# Interface edits to an antibody Fv against ribosomal protein bL17

The starting design was an antibody Fv modelled against strands and a neighbouring helix of large ribosomal subunit protein bL17 from Actinomycetota. All structures and binding changes were computed, not measured in the laboratory.

Target: MRHAKRGRKLNREAAHRRSMLGTMAGQVITHGRIKTTAPKAKEVRSVVDKLITIAKKDDLAARRQAVKVLKDKTVVRRLFEDVAPDLDDRDSGYTRILRLGPRLGDGAEAVYLELVNHTVE

Starting design: VH: EVQLVQSGAEVKKPGASVKVSCKASGYTFTRFLIHWVRQAPGQGLEWIGGISTYEGKAFYRRKFQGRVTMTADTSTSTVYMELSSLRSEDTAVYYCARDLTPSSSAFAYWGQGTLVTVSS VL: DVQVTQSPSSLSASVGDRVTITCRSSQSLLDIDGINLLSWYLHKPGKAPQLLIYEASKRASGVPDRFSGSGSGTDFTLTISSLQPEDFATYYCQQHLGYPFTFGQGTKVEIK

A model of the two together, with the target as the first chain:
Amino acid sequence: MRHAKRGRKLNREAAHRRSMLGTMAGQVITHGRIKTTAPKAKEVRSVVDKLITIAKKDDLAARRQAVKVLKDKTVVRRLFEDVAPDLDDRDSGYTRILRLGPRLGDGAEAVYLELVNHTVE
Amino acid sequence: EVQLVQSGAEVKKPGASVKVSCKASGYTFTRFLIHWVRQAPGQGLEWIGGISTYEGKAFYRRKFQGRVTMTADTSTSTVYMELSSLRSEDTAVYYCARDLTPSSSAFAYWGQGTLVTVSS
Amino acid sequence: DVQVTQSPSSLSASVGDRVTITCRSSQSLLDIDGINLLSWYLHKPGKAPQLLIYEASKRASGVPDRFSGSGSGTDFTLTISSLQPEDFATYYCQQHLGYPFTFGQGTKVEIK
Repeated sequence: MRHAKRGRKLNREAAHRRSMLGTMAGQVITHGRIKTTAPKAKEVRSVVDKLITIAKKDDLAARRQAVKVLKDKTVVRRLFEDVAPDLDDRDSGYTRILRLGPRLGDGAEAVYLELVNHTVE
Repeated sequence: EVQLVQSGAEVKKPGASVKVSCKASGYTFTRFLIHWVRQAPGQGLEWIGGISTYEGKAFYRRKFQGRVTMTADTSTSTVYMELSSLRSEDTAVYYCARDLTPSSSAFAYWGQGTLVTVSS
Repeated sequence: DVQVTQSPSSLSASVGDRVTITCRSSQSLLDIDGINLLSWYLHKPGKAPQLLIYEASKRASGVPDRFSGSGSGTDFTLTISSLQPEDFATYYCQQHLGYPFTFGQGTKVEIK
């Protein structure tokens, strides 16, 4: 079946993409911002927003759910103990995108994706 | 209130250079791109390029590469566009413009325009 | 490069007329979120361009509701439901899908 081979390839690529997005979300949580492309930033924003929403319900099930995405327990602790409390006054809009223009090479729009409470030192 | 105020009109000879300034106020200067657009007499609007004021990194339409330089001075919240090796077809009104929001690229705020006349 | 082409190049109309201007893109302007990255501008000689419509259909702040934008993908329309004296101008579409951010050639709306 032609569809079976293509289906397995798409599933493997989707898993790799979910892992990449989880890693990038972890970088946003750890450092407050990342530099990436506009399309990737929009996808990572969705993951970060979900994680912050999960972290506002601080229980064991929520922490387990976040570990599945972030993998790194240190990042999960920072999410629950540092990031989510600082954003408690919001129900949405936890990140913003700052455009930087086309990057070298492929000309894709480069952006920062950052937490709205991110301060630049 | 967001404002972009440009330098005054210029008359130049072929082969010279012109430097147009665009002073921004009413917002956080480093959080938005500034673009440059021109309109020659009887022609439409033409995007020239832009600059990230955060990184100071400019990017240009290919036809202008090698002749245009855009810079930003964060201490004065001012962007500059310099066009060199001027030709008569560079006669135009030059505009700076800012994006509507950091996430939307529509040009919502415009400078008043700077007429550059290139004549022999 | 993404090209956008307007039609007509010019038109004559009277105050009160309904005016439509079309913009066709060489490729789809939908981004990953399903948002059409197209804007419309009004431009009068001696003045800066004015943003009318962004994201194909959203009116910019302070723009009267007689201006509306529609369309998706490659085909877009600006409509002025009842033309006013201050609406005689040249109109431009612009795509924001990718650099360079290209403009249409313009549509001049003249008094009949």

Numbering is sequential within each chain. Heavy-chain L33, S52, E55 and F59 covered target residues R99 to P102, while CDR-H3 bonded to target R99. Light-chain Y99 lay against target G101, P102 and E109, and light-chain D31 and D33 paired with target K42.

Each design was compared with its template, the best design up to that point.

## 1. Heavy-chain F59R + light-chain D33N

This variant was expected to bind far more weakly than the template. Heavy-chain F59 had rested on target G101 and P102, and light-chain D33 had formed a salt bridge with target K42. No reliable pose emerged; losing either the ring or the acid could have been responsible.

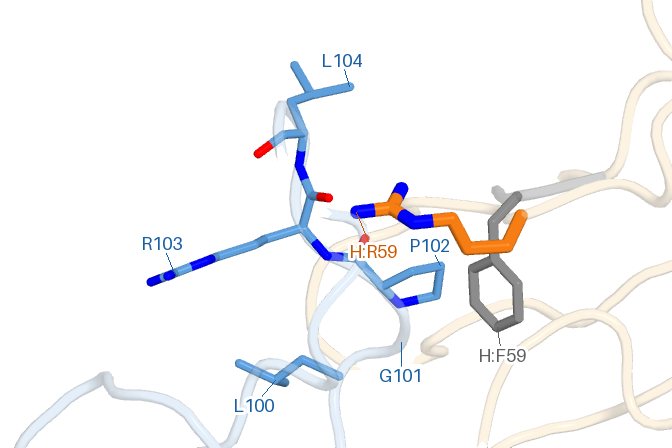
Heavy-chain F59R overlaid on the template pose near target G101 and P102, with the old side chain gray, the new orange and target residues blue. Dashes in these pictures mark polar contacts in a single prediction; a bond that most other predictions lack is treated as absent in the text.

## 2. Heavy-chain R31D + S103D

These edits made the Fv a tighter predicted partner and were carried forward. Heavy-chain R31 had sat near the similarly charged target R96, whereas D31 only grazed target L98. Heavy-chain D103 exchanged serine's backbone hydrogen bond to target R99 for a salt bridge with target R45. Both acids plausibly suited this basic surface.

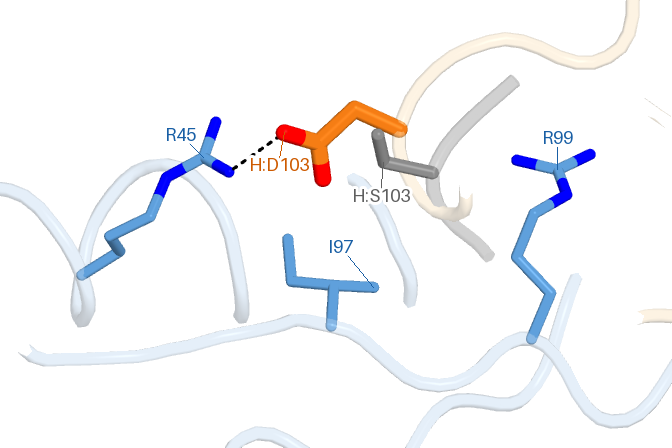
Heavy-chain S103D with target R45, I97 and R99.

## 3. Heavy-chain L33W + light-chain D33W

Once both tryptophans were introduced, the modelled interaction weakened greatly. Heavy-chain L33 had lain against target R99 and L100, while light-chain D33 only brushed target K42 in this template. The variant could not be placed reliably, perhaps because of the added bulk.

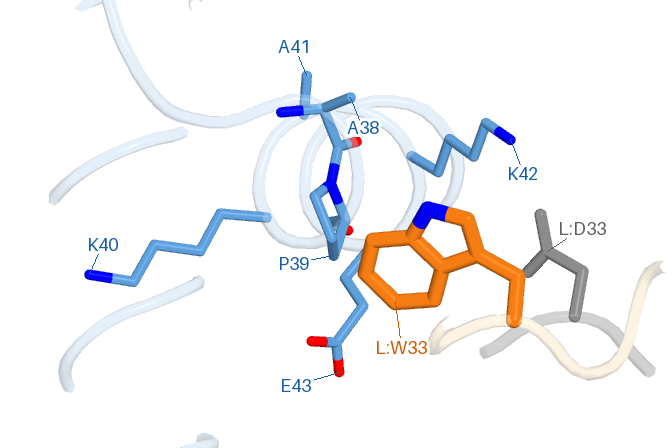
Light-chain D33W overlaid on the template pose near target P39, K42 and E43.

## 4. Heavy-chain Y54V

With this edit, predicted engagement was enhanced, and the design became the template. Tyrosine had hydrogen-bonded to target R33 and contacted target L98 and Y112; valine kept only Y112. However, heavy-chain E55 gained a hydrogen bond to target Y112, and CDR-H3 gained contacts with target L98 and R99. The smaller side chain may have let its neighbours settle closer.

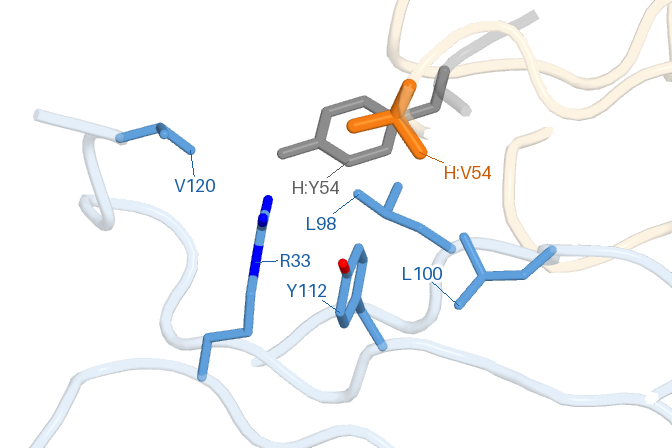
Heavy-chain Y54V with target R33, L98 and Y112.

## 5. Heavy-chain D99E + D103Q

For this pair, computed binding stayed about where it was, so the template stood. The longer heavy-chain E99 turned a marginal contact with target R99 into a salt bridge. Heavy-chain Q103 gave up bonds to target R45 and R99 but hydrogen-bonded to the target I97 backbone. Gains and losses may have cancelled.

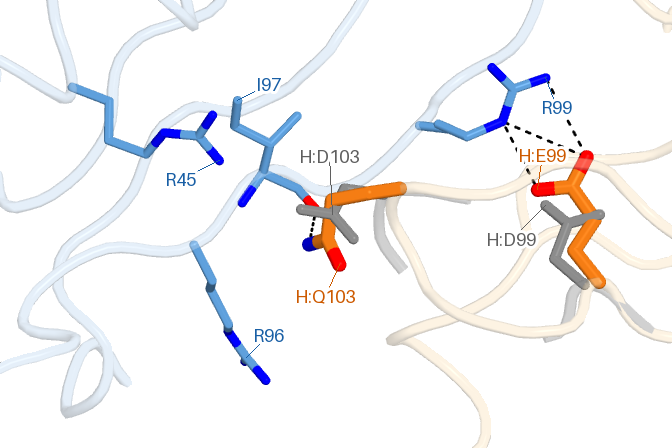
Heavy-chain D99E + D103Q with target R45, I97 and R99.

## 6. Heavy-chain S52T + V54Y

After these edits, the Fv showed a large loss in predicted affinity. Heavy-chain S52 and V54 had touched target L100 and Y112, respectively, but the variant had no dependable pose. Since tyrosine had been accommodated earlier, threonine's extra methyl group may have compounded the cost of the reversion.

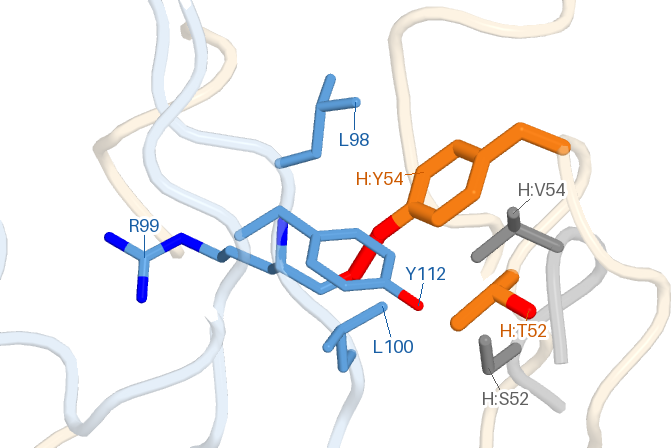
Heavy-chain S52T + V54Y with target L100 and Y112.

## 7. Heavy-chain D31W + P102E

This variant was expected to bind more tightly and became the template. Heavy-chain D31, by now salt-bridged to target R96, gave way to a tryptophan lying against that arginine. Heavy-chain P102 had contacted target L98; glutamate instead formed a salt bridge with target R45, packed against target R96 and I97, and made backbone-mediated hydrogen bonds with target I97 and R99. Together, the new contacts apparently outweighed losses that included the bridge between light-chain D31 and target K42.

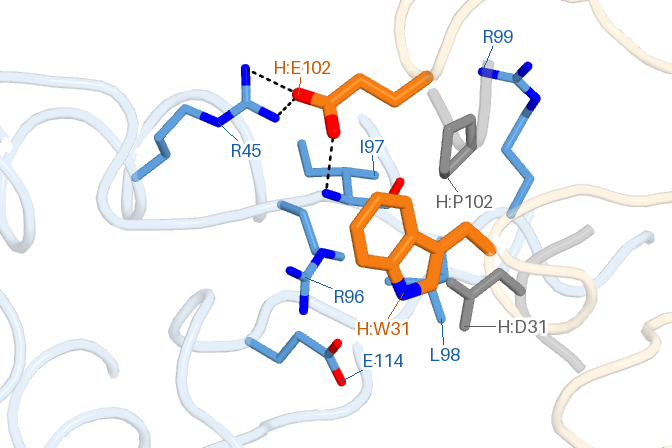
Heavy-chain D31W + P102E with target R45, R96, I97 and R99.

## 8. Heavy-chain F59Y + light-chain D33E

These edits made the Fv a far looser predicted partner. The original residues had covered target G101 and P102 and paired with target K42, respectively. Adding only a hydroxyl and a methylene left no trustworthy pose, suggesting tight geometric limits at one or both sites.

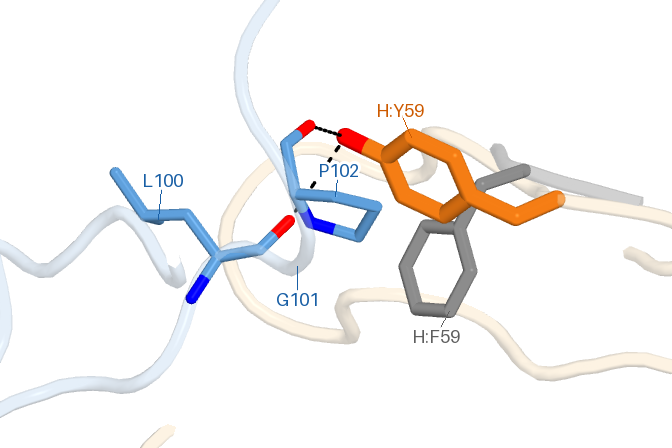
Heavy-chain F59Y with target L100, G101 and P102.

## 9. Heavy-chain S52L + F59W

Once this pair was introduced, the computed interaction weakened sharply. Heavy-chain S52 and F59 had lined target L100 to P102. Larger side chains may not have fitted there, although the pose was too uncertain to show this.

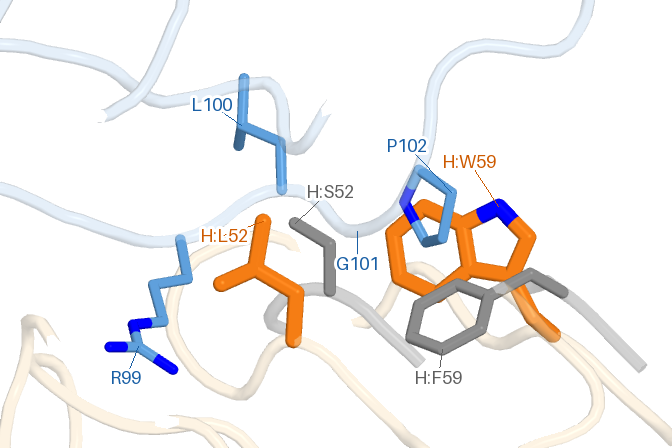
Heavy-chain S52L + F59W with target L100, G101 and P102.

## 10. Heavy-chain W31D + S105F

With these edits, predicted engagement was severely impaired. Heavy-chain D31 contacted target L98 in place of tryptophan's packing against target R96. Heavy-chain F105 lay against target R99 and E109, where serine had scarcely reached R99. The lost tryptophan or a crowded CDR-H3 could have contributed, but the contacts did not explain so large a drop.

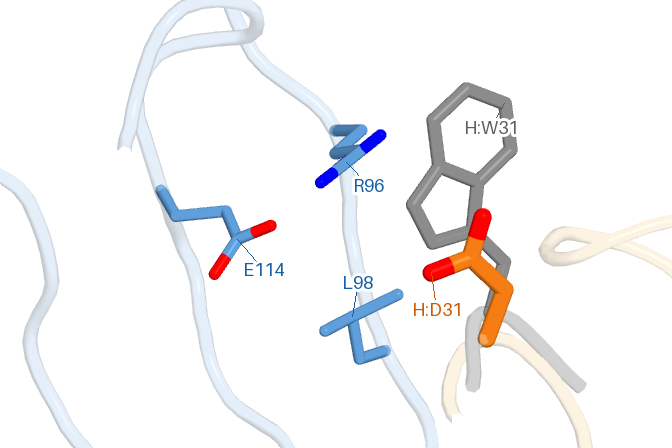
Heavy-chain W31D with target R96 and L98.

## 11. Light-chain Y99V

For this edit, modelled binding became much worse. Tyrosine had packed against target G101, P102 and E109 and hydrogen-bonded to E109. With valine the pose changed, and the residue made only a hydrogen bond between its backbone and that of target R99. The tyrosine therefore appeared to help orient the Fv.

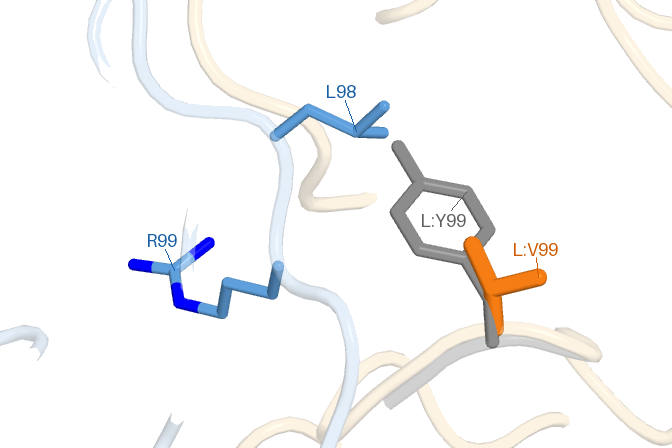
Light-chain Y99V near target L98 and R99, with the template overlaid on the new pose.

## 12. Heavy-chain D103H + light-chain Y99W

After these edits, predicted affinity fell far below the template's. Heavy-chain H103 replaced the salt bridge to target R45 with a hydrogen bond and added a backbone bond to target R99. Light-chain W99 still covered target G101 and P102 but lost target E109. The missing carboxylate, the missing hydroxyl or both probably mattered.

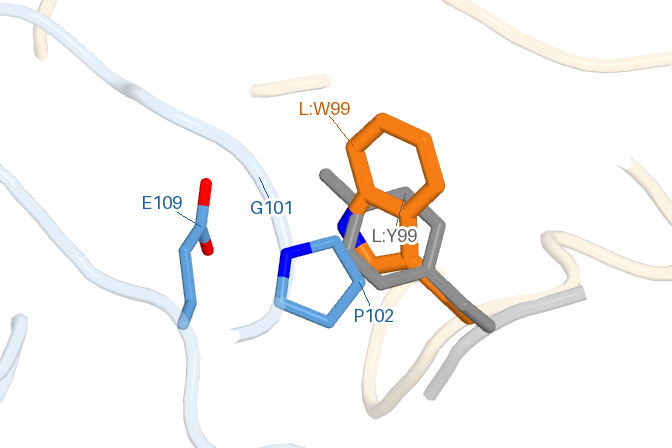
Light-chain Y99W with target G101, P102 and E109.

## 13. Heavy-chain L33I + light-chain Y99R

This variant was expected to bind far more weakly. Isoleucine altered the branching of a side chain that had met target R99 and L100, and arginine removed the ring beside target G101, P102 and E109. No reliable pose was obtained, and the two effects could not be separated.

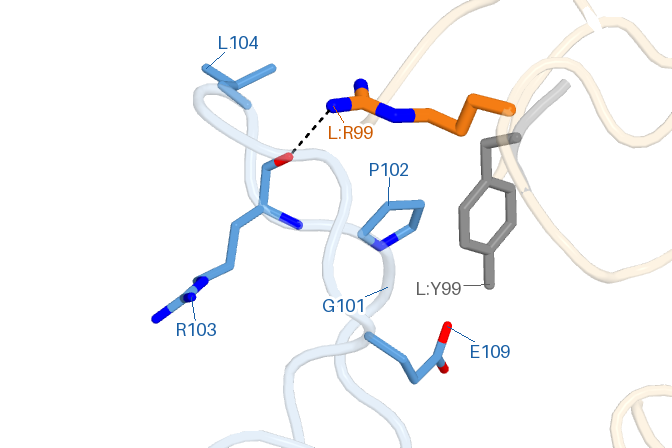
Light-chain Y99R with target G101, P102 and E109.

## 14. Heavy-chain L33W + S105F

These edits made the Fv a much looser modelled partner. Heavy-chain W33 kept leucine's contacts, reached target G101 and hydrogen-bonded to the target R99 backbone, while heavy-chain F105 lay against that arginine. However, heavy-chain S52, V54 and D99 lost packing against target L100, L98 and R99, respectively, suggesting that the bulk displaced neighbouring residues.

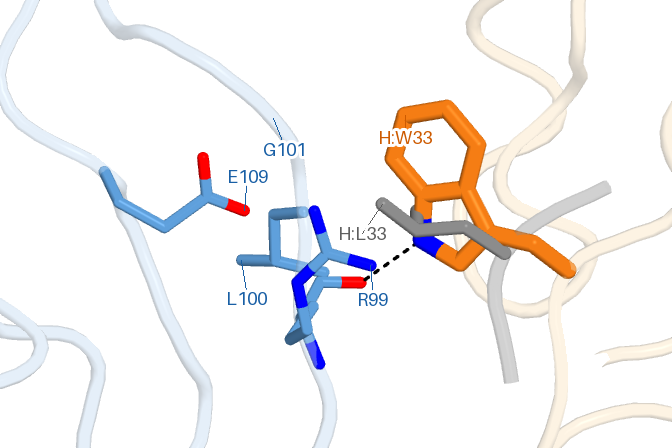
Heavy-chain L33W with target R99, L100 and G101.

## 15. Heavy-chain E102T + S104P

Once these edits were introduced, the predicted interaction weakened. Of glutamate's contacts, heavy-chain T102 kept only the backbone hydrogen bond to target R99. Heavy-chain P104, lacking an amide hydrogen, touched that arginine without serine's backbone bond. Heavy-chain D103 also lost its salt bridge, so target R45 had neither acidic partner, a likely cost.

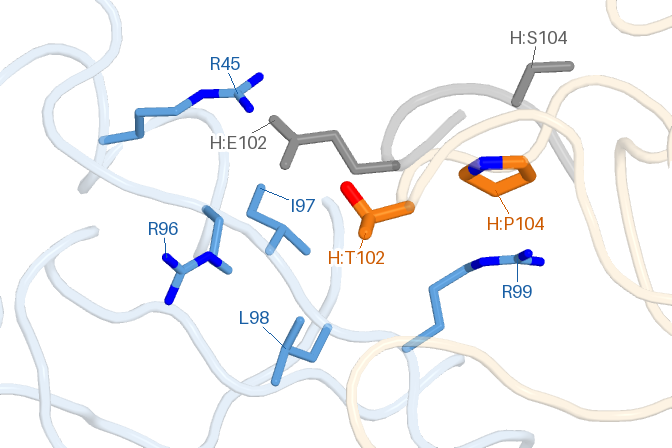
Heavy-chain E102T + S104P with target R45, I97 and R99.

## 16. Heavy-chain W31R + S104P

With this pair, computed engagement was impaired. Heavy-chain R31 packed against target R96 and L98 but, unlike tryptophan, brought like charges together. Heavy-chain P104 made no consistent contact, and heavy-chain T101 lost its backbone bond to target R99, as in design 15. Repulsion and a distorted loop may both have contributed.

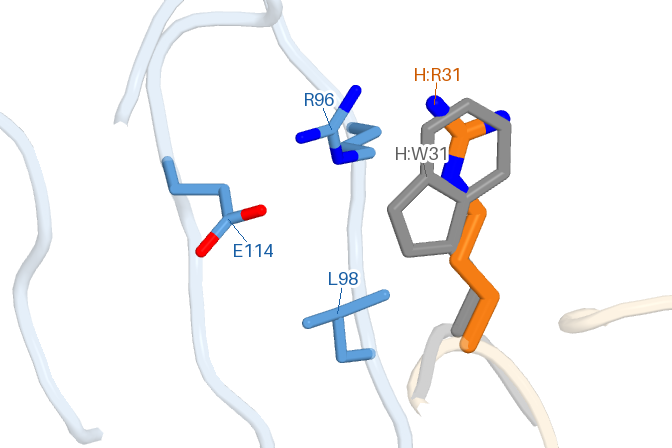
Heavy-chain W31R with target R96 and L98.

## Final design and target preferences

Design 7 was the best overall, with far stronger predicted binding than the start. It carried heavy-chain R31W + Y54V + P102E + S103D and an unchanged light chain.

Final design: VH: EVQLVQSGAEVKKPGASVKVSCKASGYTFTWFLIHWVRQAPGQGLEWIGGISTVEGKAFYRRKFQGRVTMTADTSTSTVYMELSSLRSEDTAVYYCARDLTEDSSAFAYWGQGTLVTVSS VL: DVQVTQSPSSLSASVGDRVTITCRSSQSLLDIDGINLLSWYLHKPGKAPQLLIYEASKRASGVPDRFSGSGSGTDFTLTISSLQPEDFATYYCQQHLGYPFTFGQGTKVEIK

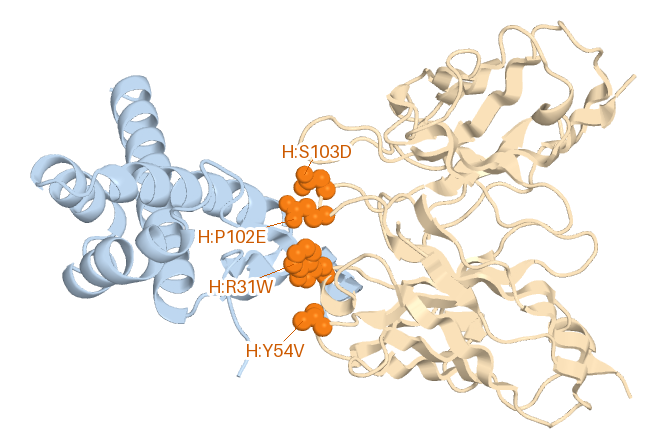
The final complex, with the target pale blue, the Fv pale orange and side chains differing from the start as orange spheres.

The predictions favored acids at heavy-chain 102 and 103 facing target R45, a CDR-H3 backbone able to hydrogen-bond with target R99, and compact valine at heavy-chain 54. Beside target R96, tryptophan at heavy-chain 31 fared best, though it was never tested alone. Heavy-chain E55 and D99 and light-chain D33 supplied salt bridges to target K35, R99 and K42, respectively.

Around target L100 to P102, the predictions favored keeping heavy-chain L33, small S52 and aromatic F59, together with light-chain Y99, which also hydrogen-bonded to target E109. They argued against extra bulk at these sites, and against arginine at heavy-chain 31, proline at heavy-chain 104 and phenylalanine at heavy-chain 105, although these cautions rested on paired edits.